# Reading the interface between a minibinder and a plant rhodanese domain

The target, a rhodanese domain-containing protein from flowering plants: MEQPTAQQPQYSTPSAPYKVSQNSSETEVSTVDVLAAKDLVVGLGSHYLDVRTTEEFEKGHADVEKAANIPYMFATPEGRVKNPKFLEQVSSLYRKEDHIVVGCQSGVRSLHAATDLLGAGFKDVKNMGGGYLAWVENGLATRKPEAATDEVAAEP

The starting binder, 66 residues long: QLLLYELYPEERSPKFKRRFEKYMKDAYLVYGKPVEYAPFYYRGRRYYFKKIDGKWYVYKVEKLKQ

Co-folded model of the target and the binder:
């Protein structure tokens, strides 16, 4: 992944237009807006792959019929470490030709996950920009996984 | 603690700032430190930040595909 190094101009008034870049075509991951992602996974039958931790997923996730959760990273006391079985686990669920939208909490982990999937030969992988935070902010449907025990943790 | 500094340019709304703070917490958990050049996504746009003299600045903004 290549990061630009252009210097930001100094402001005294907020009138400058946004820079728009058209960077695609080679190995770059396509990141789409959360509303476009919703149309793909709800309207057009694309798979939704939530790459957050299982703990994050269990606290609430996008309400998408064709959804799965495969963590890209595991949480540790020192931060997150990469799931060494990520590509194996995704390959066990999806074919290379499947249409996959990848999402995480903010869009950071899912960008890396999508990059790895494209490098592994998956043909159509898009990153959901802004992740679950953007999904919730836009009022899109959410749910929790079903309770697995007689625990009362889901009590309101 | 995360270092959350002034954002320049016109995108300094309270909502933008709150989303930036949540993003920085998530990025810190992923990388163990605040990260330059990691993209931030807000309202159909992708923002890139650079830290200059202890302050965060937006140096690039891109529209996401609709």
């Amino acid at each position: 992944m290549e990061q630009p190094t252009a210097q930001q101009p100094q402001y005294s008034t907020p009138s400058a237009p946004y820079k728009v870049s058209q960077n695609s075509s080679e190995t770059e991951v396509s990141t789409v807006d959360v509303l476009a992602a919703k149309d793909l996974v709800v309207g057009l039958g694309s798979h939704y792959l939530d790459v957050r931790t299982t703990e994050e997923f269990e606290k609430g996730h996008a309400d998408v019929e064709k959804a799965a959760n495969i963590p890209y990273m595991f949480a540790t006391p020192e931060g997150r470490v990469k799931n060494p079985k990520f590509l194996e686990q995704v390959s066990s669920l999806y074919r290379k030709e499947d249409h996959i939208v990848v999402g995480c909490q903010s869009g950071v982990r899912s960008l890396h996950a999508a990059t790895d999937l494209l490098g592994a030969g998956f043909k159509d992988v898009k990153n959901m920009g802004g992740g679950y935070l953007a999904w919730v902010e836009n009022g899109l449907a959410t749910r929790k996984p079903e309770a697995a025990t007689d625990e009362v943790a889901a009590e309101p | 603690q995360l270092l959350l500094y002034e954002l320049y340019p016109e995108e300094r709304s309270p909502k933008f700032k709150r989303r930036f703070e949540k993003y920085m917490k998530d990025a810190y958990l992923v990388y163990g430190k605040p990260v330059e050049y990691a993209p931030f996504y807000y309202r159909g746009r992708r923002y890139y930040f650079k830290k200059i003299d202890g302050k965060w600045y937006v140096y690039k903004v891109e529209k996401l595909k609709q």

The target site centres on a loop, Cys104 to Gly107, and the helix after it, which carries Val108, Arg109 and His112. Nearby lie Arg80, the stretch from Thr31 to Asp33, and a surface running from Asn127 to Glu137. The binder faces it with a helix, a small sheet and a C-terminal tail.

Every structure and binding effect here is computed, not measured. Each candidate changes the binder's parent sequence, meaning the best design so far, and is compared with it.

## The sheet and the edges of the site

Q: Lysine 50 to threonine, tyrosine 59 to alanine and lysine 60 to methionine alter strand residues with no steady target contact. Is the set predicted to be affinity-enhancing, affinity-reducing or affinity-neutral?

A: Affinity-reducing, by prediction, so the parent stays. The candidate has no reliable pose. Lost contacts cannot explain this, though the binder's own sheet may be less well supported.

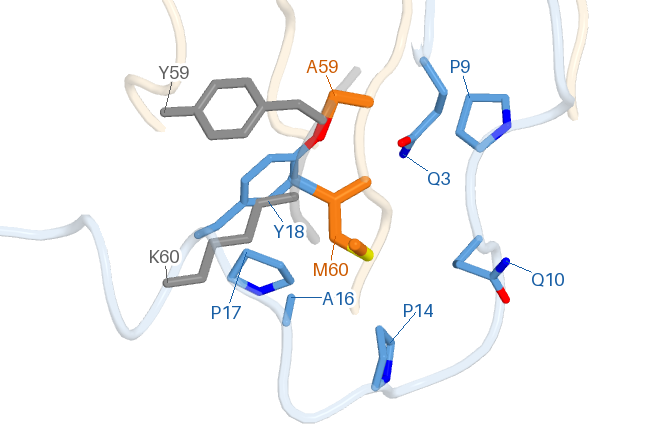
Tyrosine 59 to alanine and lysine 60 to methionine with target Pro14, Pro17 and Tyr18; old side chains are gray, new ones orange and target residues blue. Each close-up shows one of several predicted models, with close polar atoms joined by dashes; the description keeps to bonds found in a majority of the models.

Q: Keep, cut or indifferent: leucine 29 to tyrosine, tyrosine 42 to histidine and leucine 64 to histidine? Leu29 rests on target Arg80, Tyr42 grazes target Glu137, and Leu64 covers target Thr31 to Asp33.

A: Cut; predicted binding worsens sharply, and no dependable pose emerges. Rings may fit poorly where the leucines sat, but the blame cannot be divided.

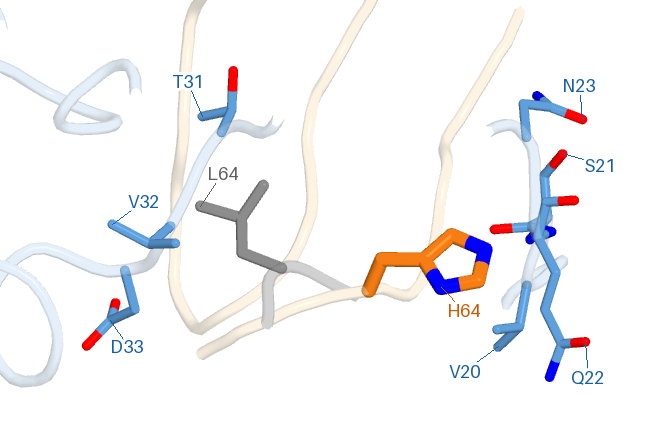
Leucine 64 to histidine, overlaid on the parent's pose, with target Thr31, Val32 and Asp33.

## The helix and its neighbours

Q: Next come leucine 7 to lysine, lysine 22 to alanine and aspartate 26 to glutamate. Leu7 has no steady contact, and Lys22 lies on target Leu133. Asp26 hydrogen-bonds to target Ser106 and forms salt bridges with Arg80 and Arg109, but sits near the like-charged Glu56. True or false: this candidate is predicted to bind less tightly than the parent.

A: False; it is predicted to bind more tightly and becomes the parent. In a shifted pose, Glu26 keeps the target's Ser106 and Arg109 as partners, adds Ser106's backbone and packs against Val108 and Arg109, leaving Glu56 and Arg80 behind. Ala22 only brushes the target, and Lys7 stays clear. The longer acid plausibly reaches the loop better, although the changes share the credit.

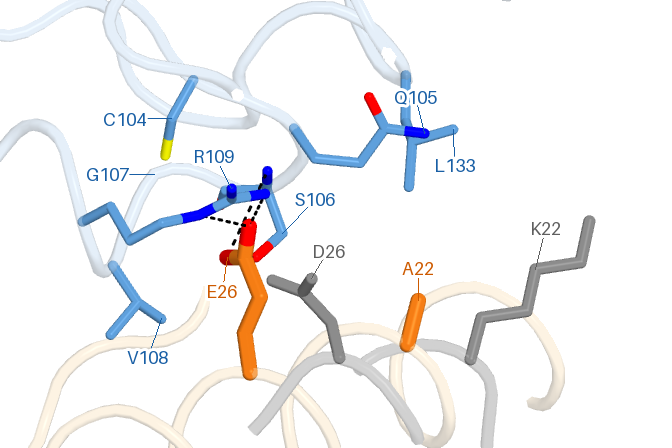
Aspartate 26 to glutamate and lysine 22 to alanine, with target Ser106, Val108, Arg109 and Leu133.

Q: Glu26 now engages target Ser106, Val108 and Arg109. Does glutamate 26 to histidine undermine what the parent does well?

A: Yes, severely, according to the prediction, and the change is dropped. No trustworthy pose remains. Histidine lacks the negative charge that probably anchors this position to the target's arginine and loop.

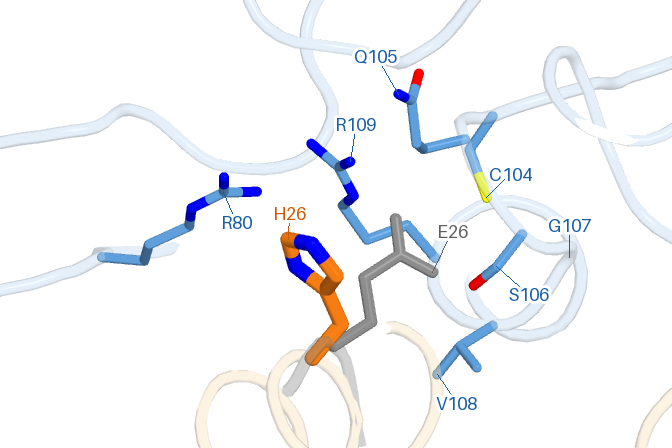
Glutamate 26 to histidine, overlaid on the parent's pose, with target Ser106, Gly107 and Arg109.

Q: Ala27 just grazes target Val108. Verdict on alanine 27 to arginine?

A: Neutral for predicted binding, so the parent stands. Arg27 packs on target Val108, but the pose moves and binder Tyr31 loses that same contact. The gain and loss may cancel.

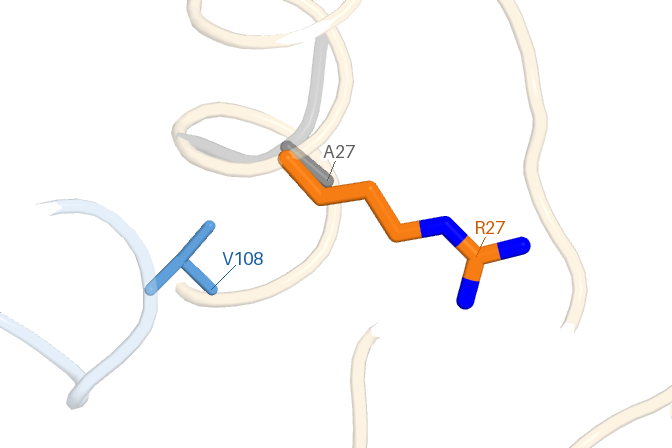
Alanine 27 to arginine beside target Val108, with the parent overlaid on the new pose.

Q: How would you categorise arginine 19 to serine, tyrosine 23 to leucine and tyrosine 41 to arginine together? Arg19 lies on target Leu133 and Ala134 and pairs with Glu137. Tyr23 meets target Val108, while Tyr41 hydrogen-bonds to target Thr31 and covers Gly107 and Gly129.

A: Strongly affinity-reducing in the prediction, and rejected. The binder has no convincing placement. Giving up a salt bridge and aromatic packing at once is probably too much, but no single change can be blamed.

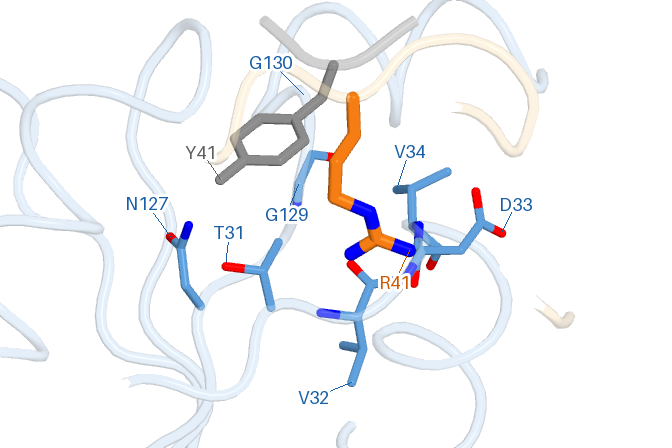
Tyrosine 41 to arginine, overlaid on the parent's pose, with target Thr31, Asn127, Gly129 and Gly130.

## The tail and the helix face

Q: In this parent, Leu64 packs against target Asp33. What is your call on leucine 64 to alanine: keep, cut or indifferent?

A: Cut; predicted binding falls steeply, and the pose becomes uncertain. A methyl group is probably too small to seat the tail against the target.

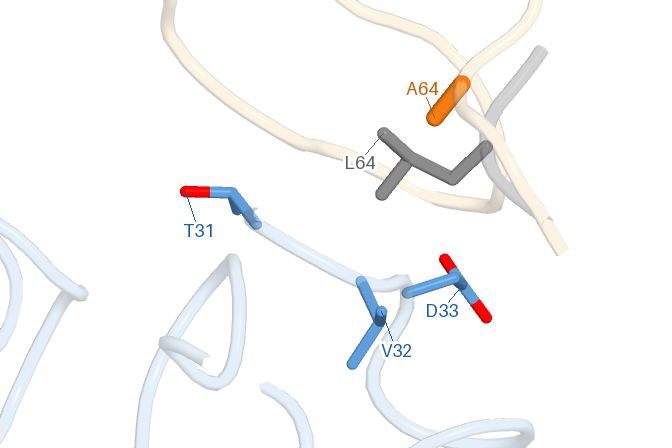
Leucine 64 to alanine, with target Thr31, Val32 and Asp33.

Q: Tyr31 packs on target Val20, Val108 and His112. True or false: tyrosine 31 to aspartate loosens predicted binding.

A: True, it is predicted to bind less tightly, so Tyr31 stays. The pose shifts, leaving Asp31 only skimming target His112. A short, charged side chain seems a poor substitute for a broad ring against valines.

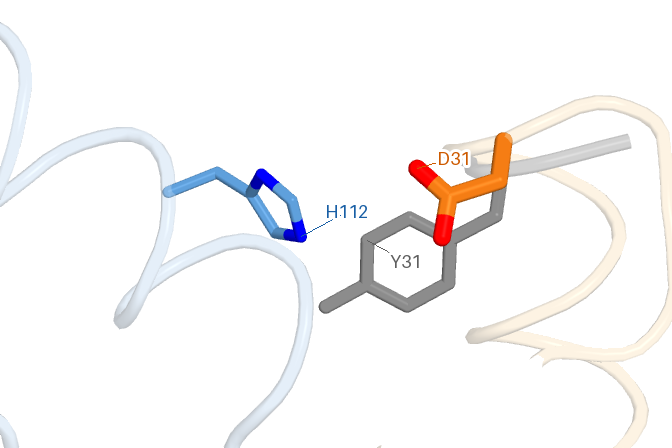
Tyrosine 31 to aspartate beside target His112, with the parent overlaid on the new pose.

Q: Leu29 leans on target Arg80. Does leucine 29 to methionine undermine the parent's hold?

A: No, it builds on it with a large predicted gain, and this becomes the parent. Met29 packs against both Arg80 and Arg109 of the target. As the pose adjusts, binder Glu26 gains contact with target Cys104 and hydrogen bonds to the backbone of Gly107 and Val108. Flexible, unbranched methionine may fit along the arginines' carbon chains and let the helix settle.

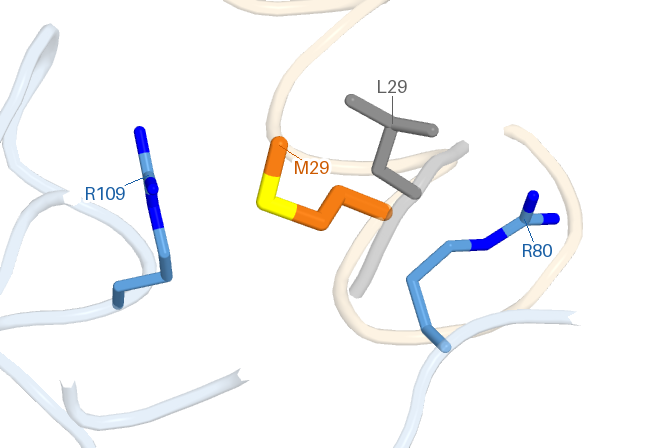
Leucine 29 to methionine beside target Arg80 and Arg109, with the parent overlaid on the new pose.

Q: Tyr23 sits against target Val108. Verdict on tyrosine 23 to histidine?

A: Beneficial for predicted binding, and His23 joins the parent. It makes only glancing contact with target Ser106 and Val108. The pose shifts, with binder Lys65 gaining target Val32 and binder Glu26 no longer packing on target Ser106. These contacts do not clearly explain the gain; a smaller ring may simply leave more room.

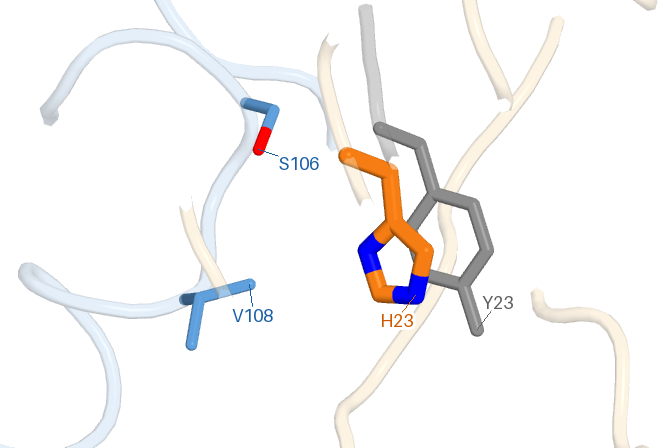
Tyrosine 23 to histidine, with target Ser106 and Val108.

## Across the sheet, helix and tail

Q: Tyr41 covers target Thr31, Gly107, Gly129 and Gly130 and hydrogen-bonds to Asn127. Would you categorise tyrosine 41 to glutamate as enhancing, reducing or neutral?

A: Strongly affinity-reducing, as modelled, and not kept. Glu41 retains only target Thr31. Binder Arg19 and Glu26 gain some packing in the shifted pose, but binder Tyr31 loses target Val108 and the tail loses target Val32. Glycines expose flat backbone, which probably suits a ring much better than a carboxylate.

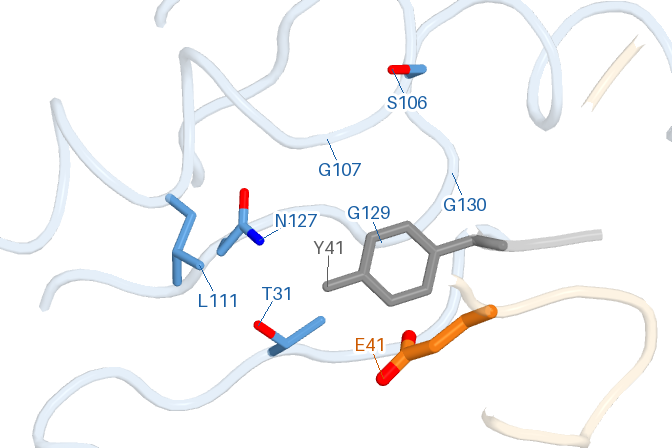
Tyrosine 41 to glutamate, with target Thr31, Gly107, Asn127, Gly129 and Gly130.

Q: Arg43, in a loop, only brushes target Glu137. Keep, cut or indifferent on arginine 43 to lysine?

A: Indifferent; predicted binding is about flat, and the parent is unchanged. The pose moves and Lys43 has no lasting target contact. The charge is preserved, and the original contact probably offered little.

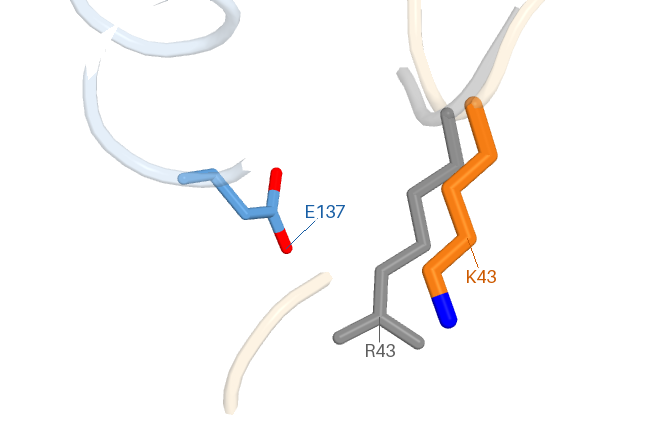
Arginine 43 to lysine, with target Glu137.

Q: Consider tyrosine 5 to alanine, glutamate 26 to aspartate and tyrosine 42 to histidine. Tyr5 has no steady contact, Glu26 engages target Ser106 through Arg109, and Tyr42 grazes target Glu137. True or false: predicted binding weakens.

A: True, it is predicted to weaken, so the parent stays. Asp26 keeps its salt bridge to target Arg109 and its bonds to Ser106, but loses the Gly107 backbone bond and the packing on Arg109. Ala5 and His42 change little at the interface, while binder Met29 picks up target Ala75. Shorter reach at position 26 is a reasonable suspect, though it is not isolated here.

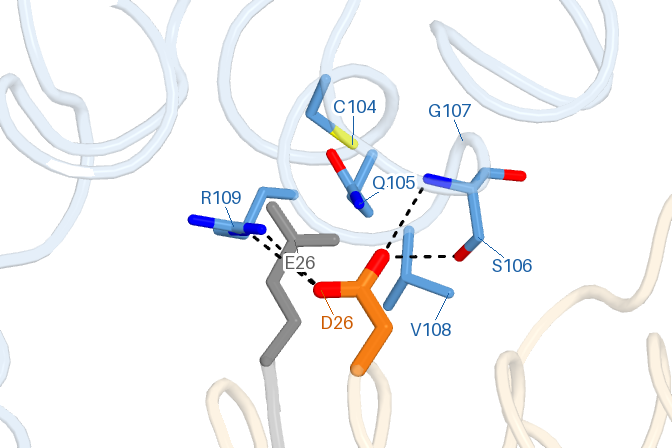
Glutamate 26 to aspartate, with target Ser106, Gly107, Val108 and Arg109.

Q: Tyr48 is a strand residue with no steady target contact. Does tyrosine 48 to threonine undermine the parent?

A: Yes, predicted binding declines, and Tyr48 is retained. The pose shifts, but Thr48 makes no steady contact either, so the interface offers no direct explanation. The ring may help brace the binder's fold.

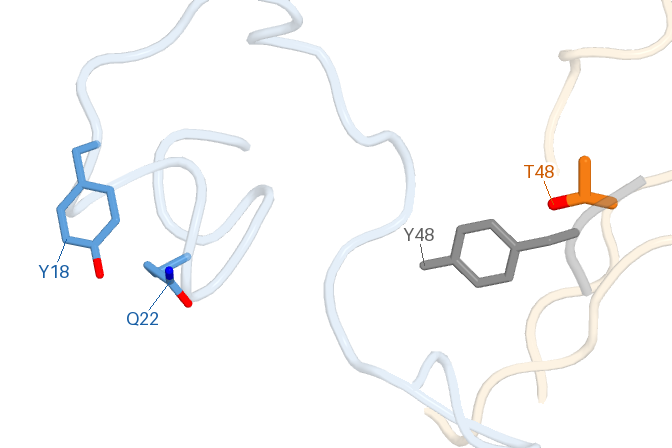
Tyrosine 48 to threonine, with target Tyr18 and Gln22.

Q: Verdict on arginine 46 to phenylalanine, leucine 64 to isoleucine and lysine 65 to phenylalanine? Arg46 skims target Tyr18, and Leu64 covers target Thr31 to Asp33 plus Gly129. Lys65 packs on target Val32 and pairs backbone to backbone with Asp33.

A: Heavily detrimental in the prediction, and the set is discarded. Phe46 lands on target Thr31, which Ile64 hardly reaches, and Phe65 lies on target Asp33 without the backbone bond. In the shifted pose, the binder's His23 and Glu26 gain contacts, but its Tyr31, Pro39 and Tyr41 lose some packing. Together, the changes seem to unseat the tail.

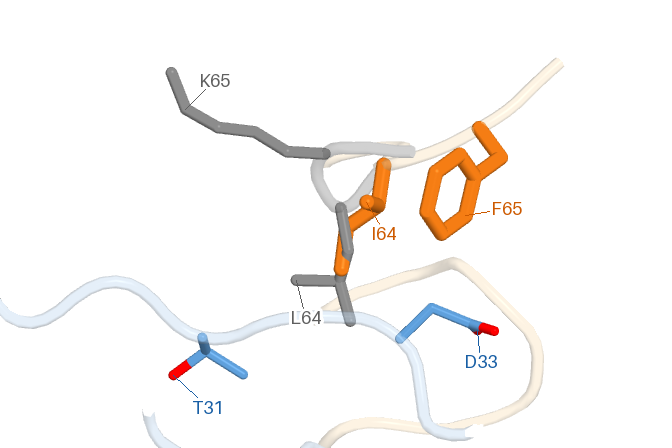
Lysine 65 to phenylalanine and leucine 64 to isoleucine beside target Thr31 and Asp33, with the parent overlaid on the new pose.

Q: Val30 nestles against target Val108, Arg109 and His112. Categorise valine 30 to aspartate: enhancing, reducing or neutral?

A: Strongly affinity-reducing by computation, so Val30 stays. Asp30 forms a salt bridge with target Arg80 and still touches Arg109, but the pose moves. Binder Glu26 also pairs with target Arg80, losing its hydrogen bonds to Ser106 and Gly107 and ending up near the like-charged Glu56. The new charge pairs apparently cannot repay the lost packing and loop bonds.

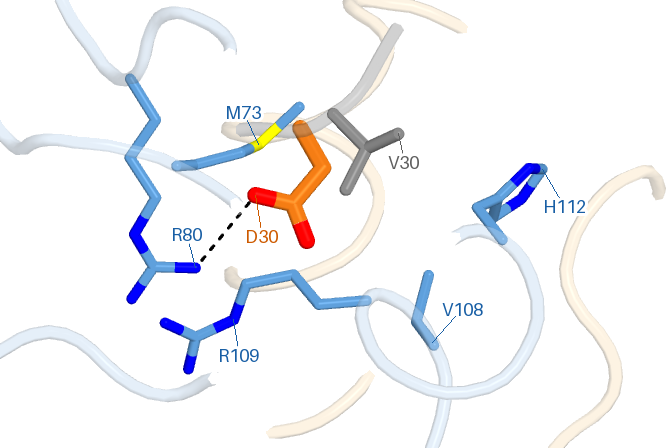
Valine 30 to aspartate, with target Arg80, Val108, Arg109 and His112.

## What this target wants

The best design carries leucine 7 to lysine, lysine 22 to alanine, tyrosine 23 to histidine, aspartate 26 to glutamate and leucine 29 to methionine. It is predicted to bind far better than the start, with a confidently modelled interface.

Its sequence: QLLLYEKYPEERSPKFKRRFEAHMKEAYMVYGKPVEYAPFYYRGRRYYFKKIDGKWYVYKVEKLKQ

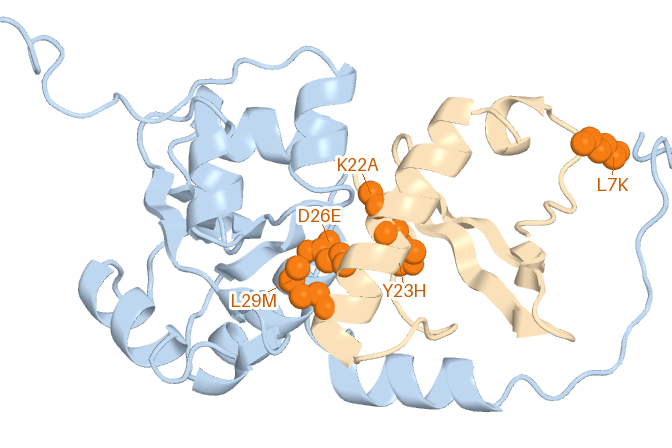
The whole final complex, with the target pale blue, the binder pale orange and side chains that differ from the start as orange spheres.

On the binder's helix, the predictions favor an acid at position 26, probably best as glutamate, reaching the target's Ser106–Gly107 backbone and Arg109. Around it they favor flexible methionine at 29 against the target's arginines, nonpolar valine at 30 and an aromatic ring at 31 over target Val108 and His112. Histidine is preferred to tyrosine at 23. Binder Arg19 pairs with target Glu137, though it is never tested alone.

Beyond the helix, they favor Tyr41 lying across the target's glycines and Leu64 seated on target Thr31 to Asp33, with binder Lys65's backbone bond alongside.

They disfavor acids at binder positions 30, 31 and 41, even where a salt bridge results, as well as histidine at 26 and alanine at 64. They also discourage trimming binder Tyr48, which appears to matter without any steady hold on the target.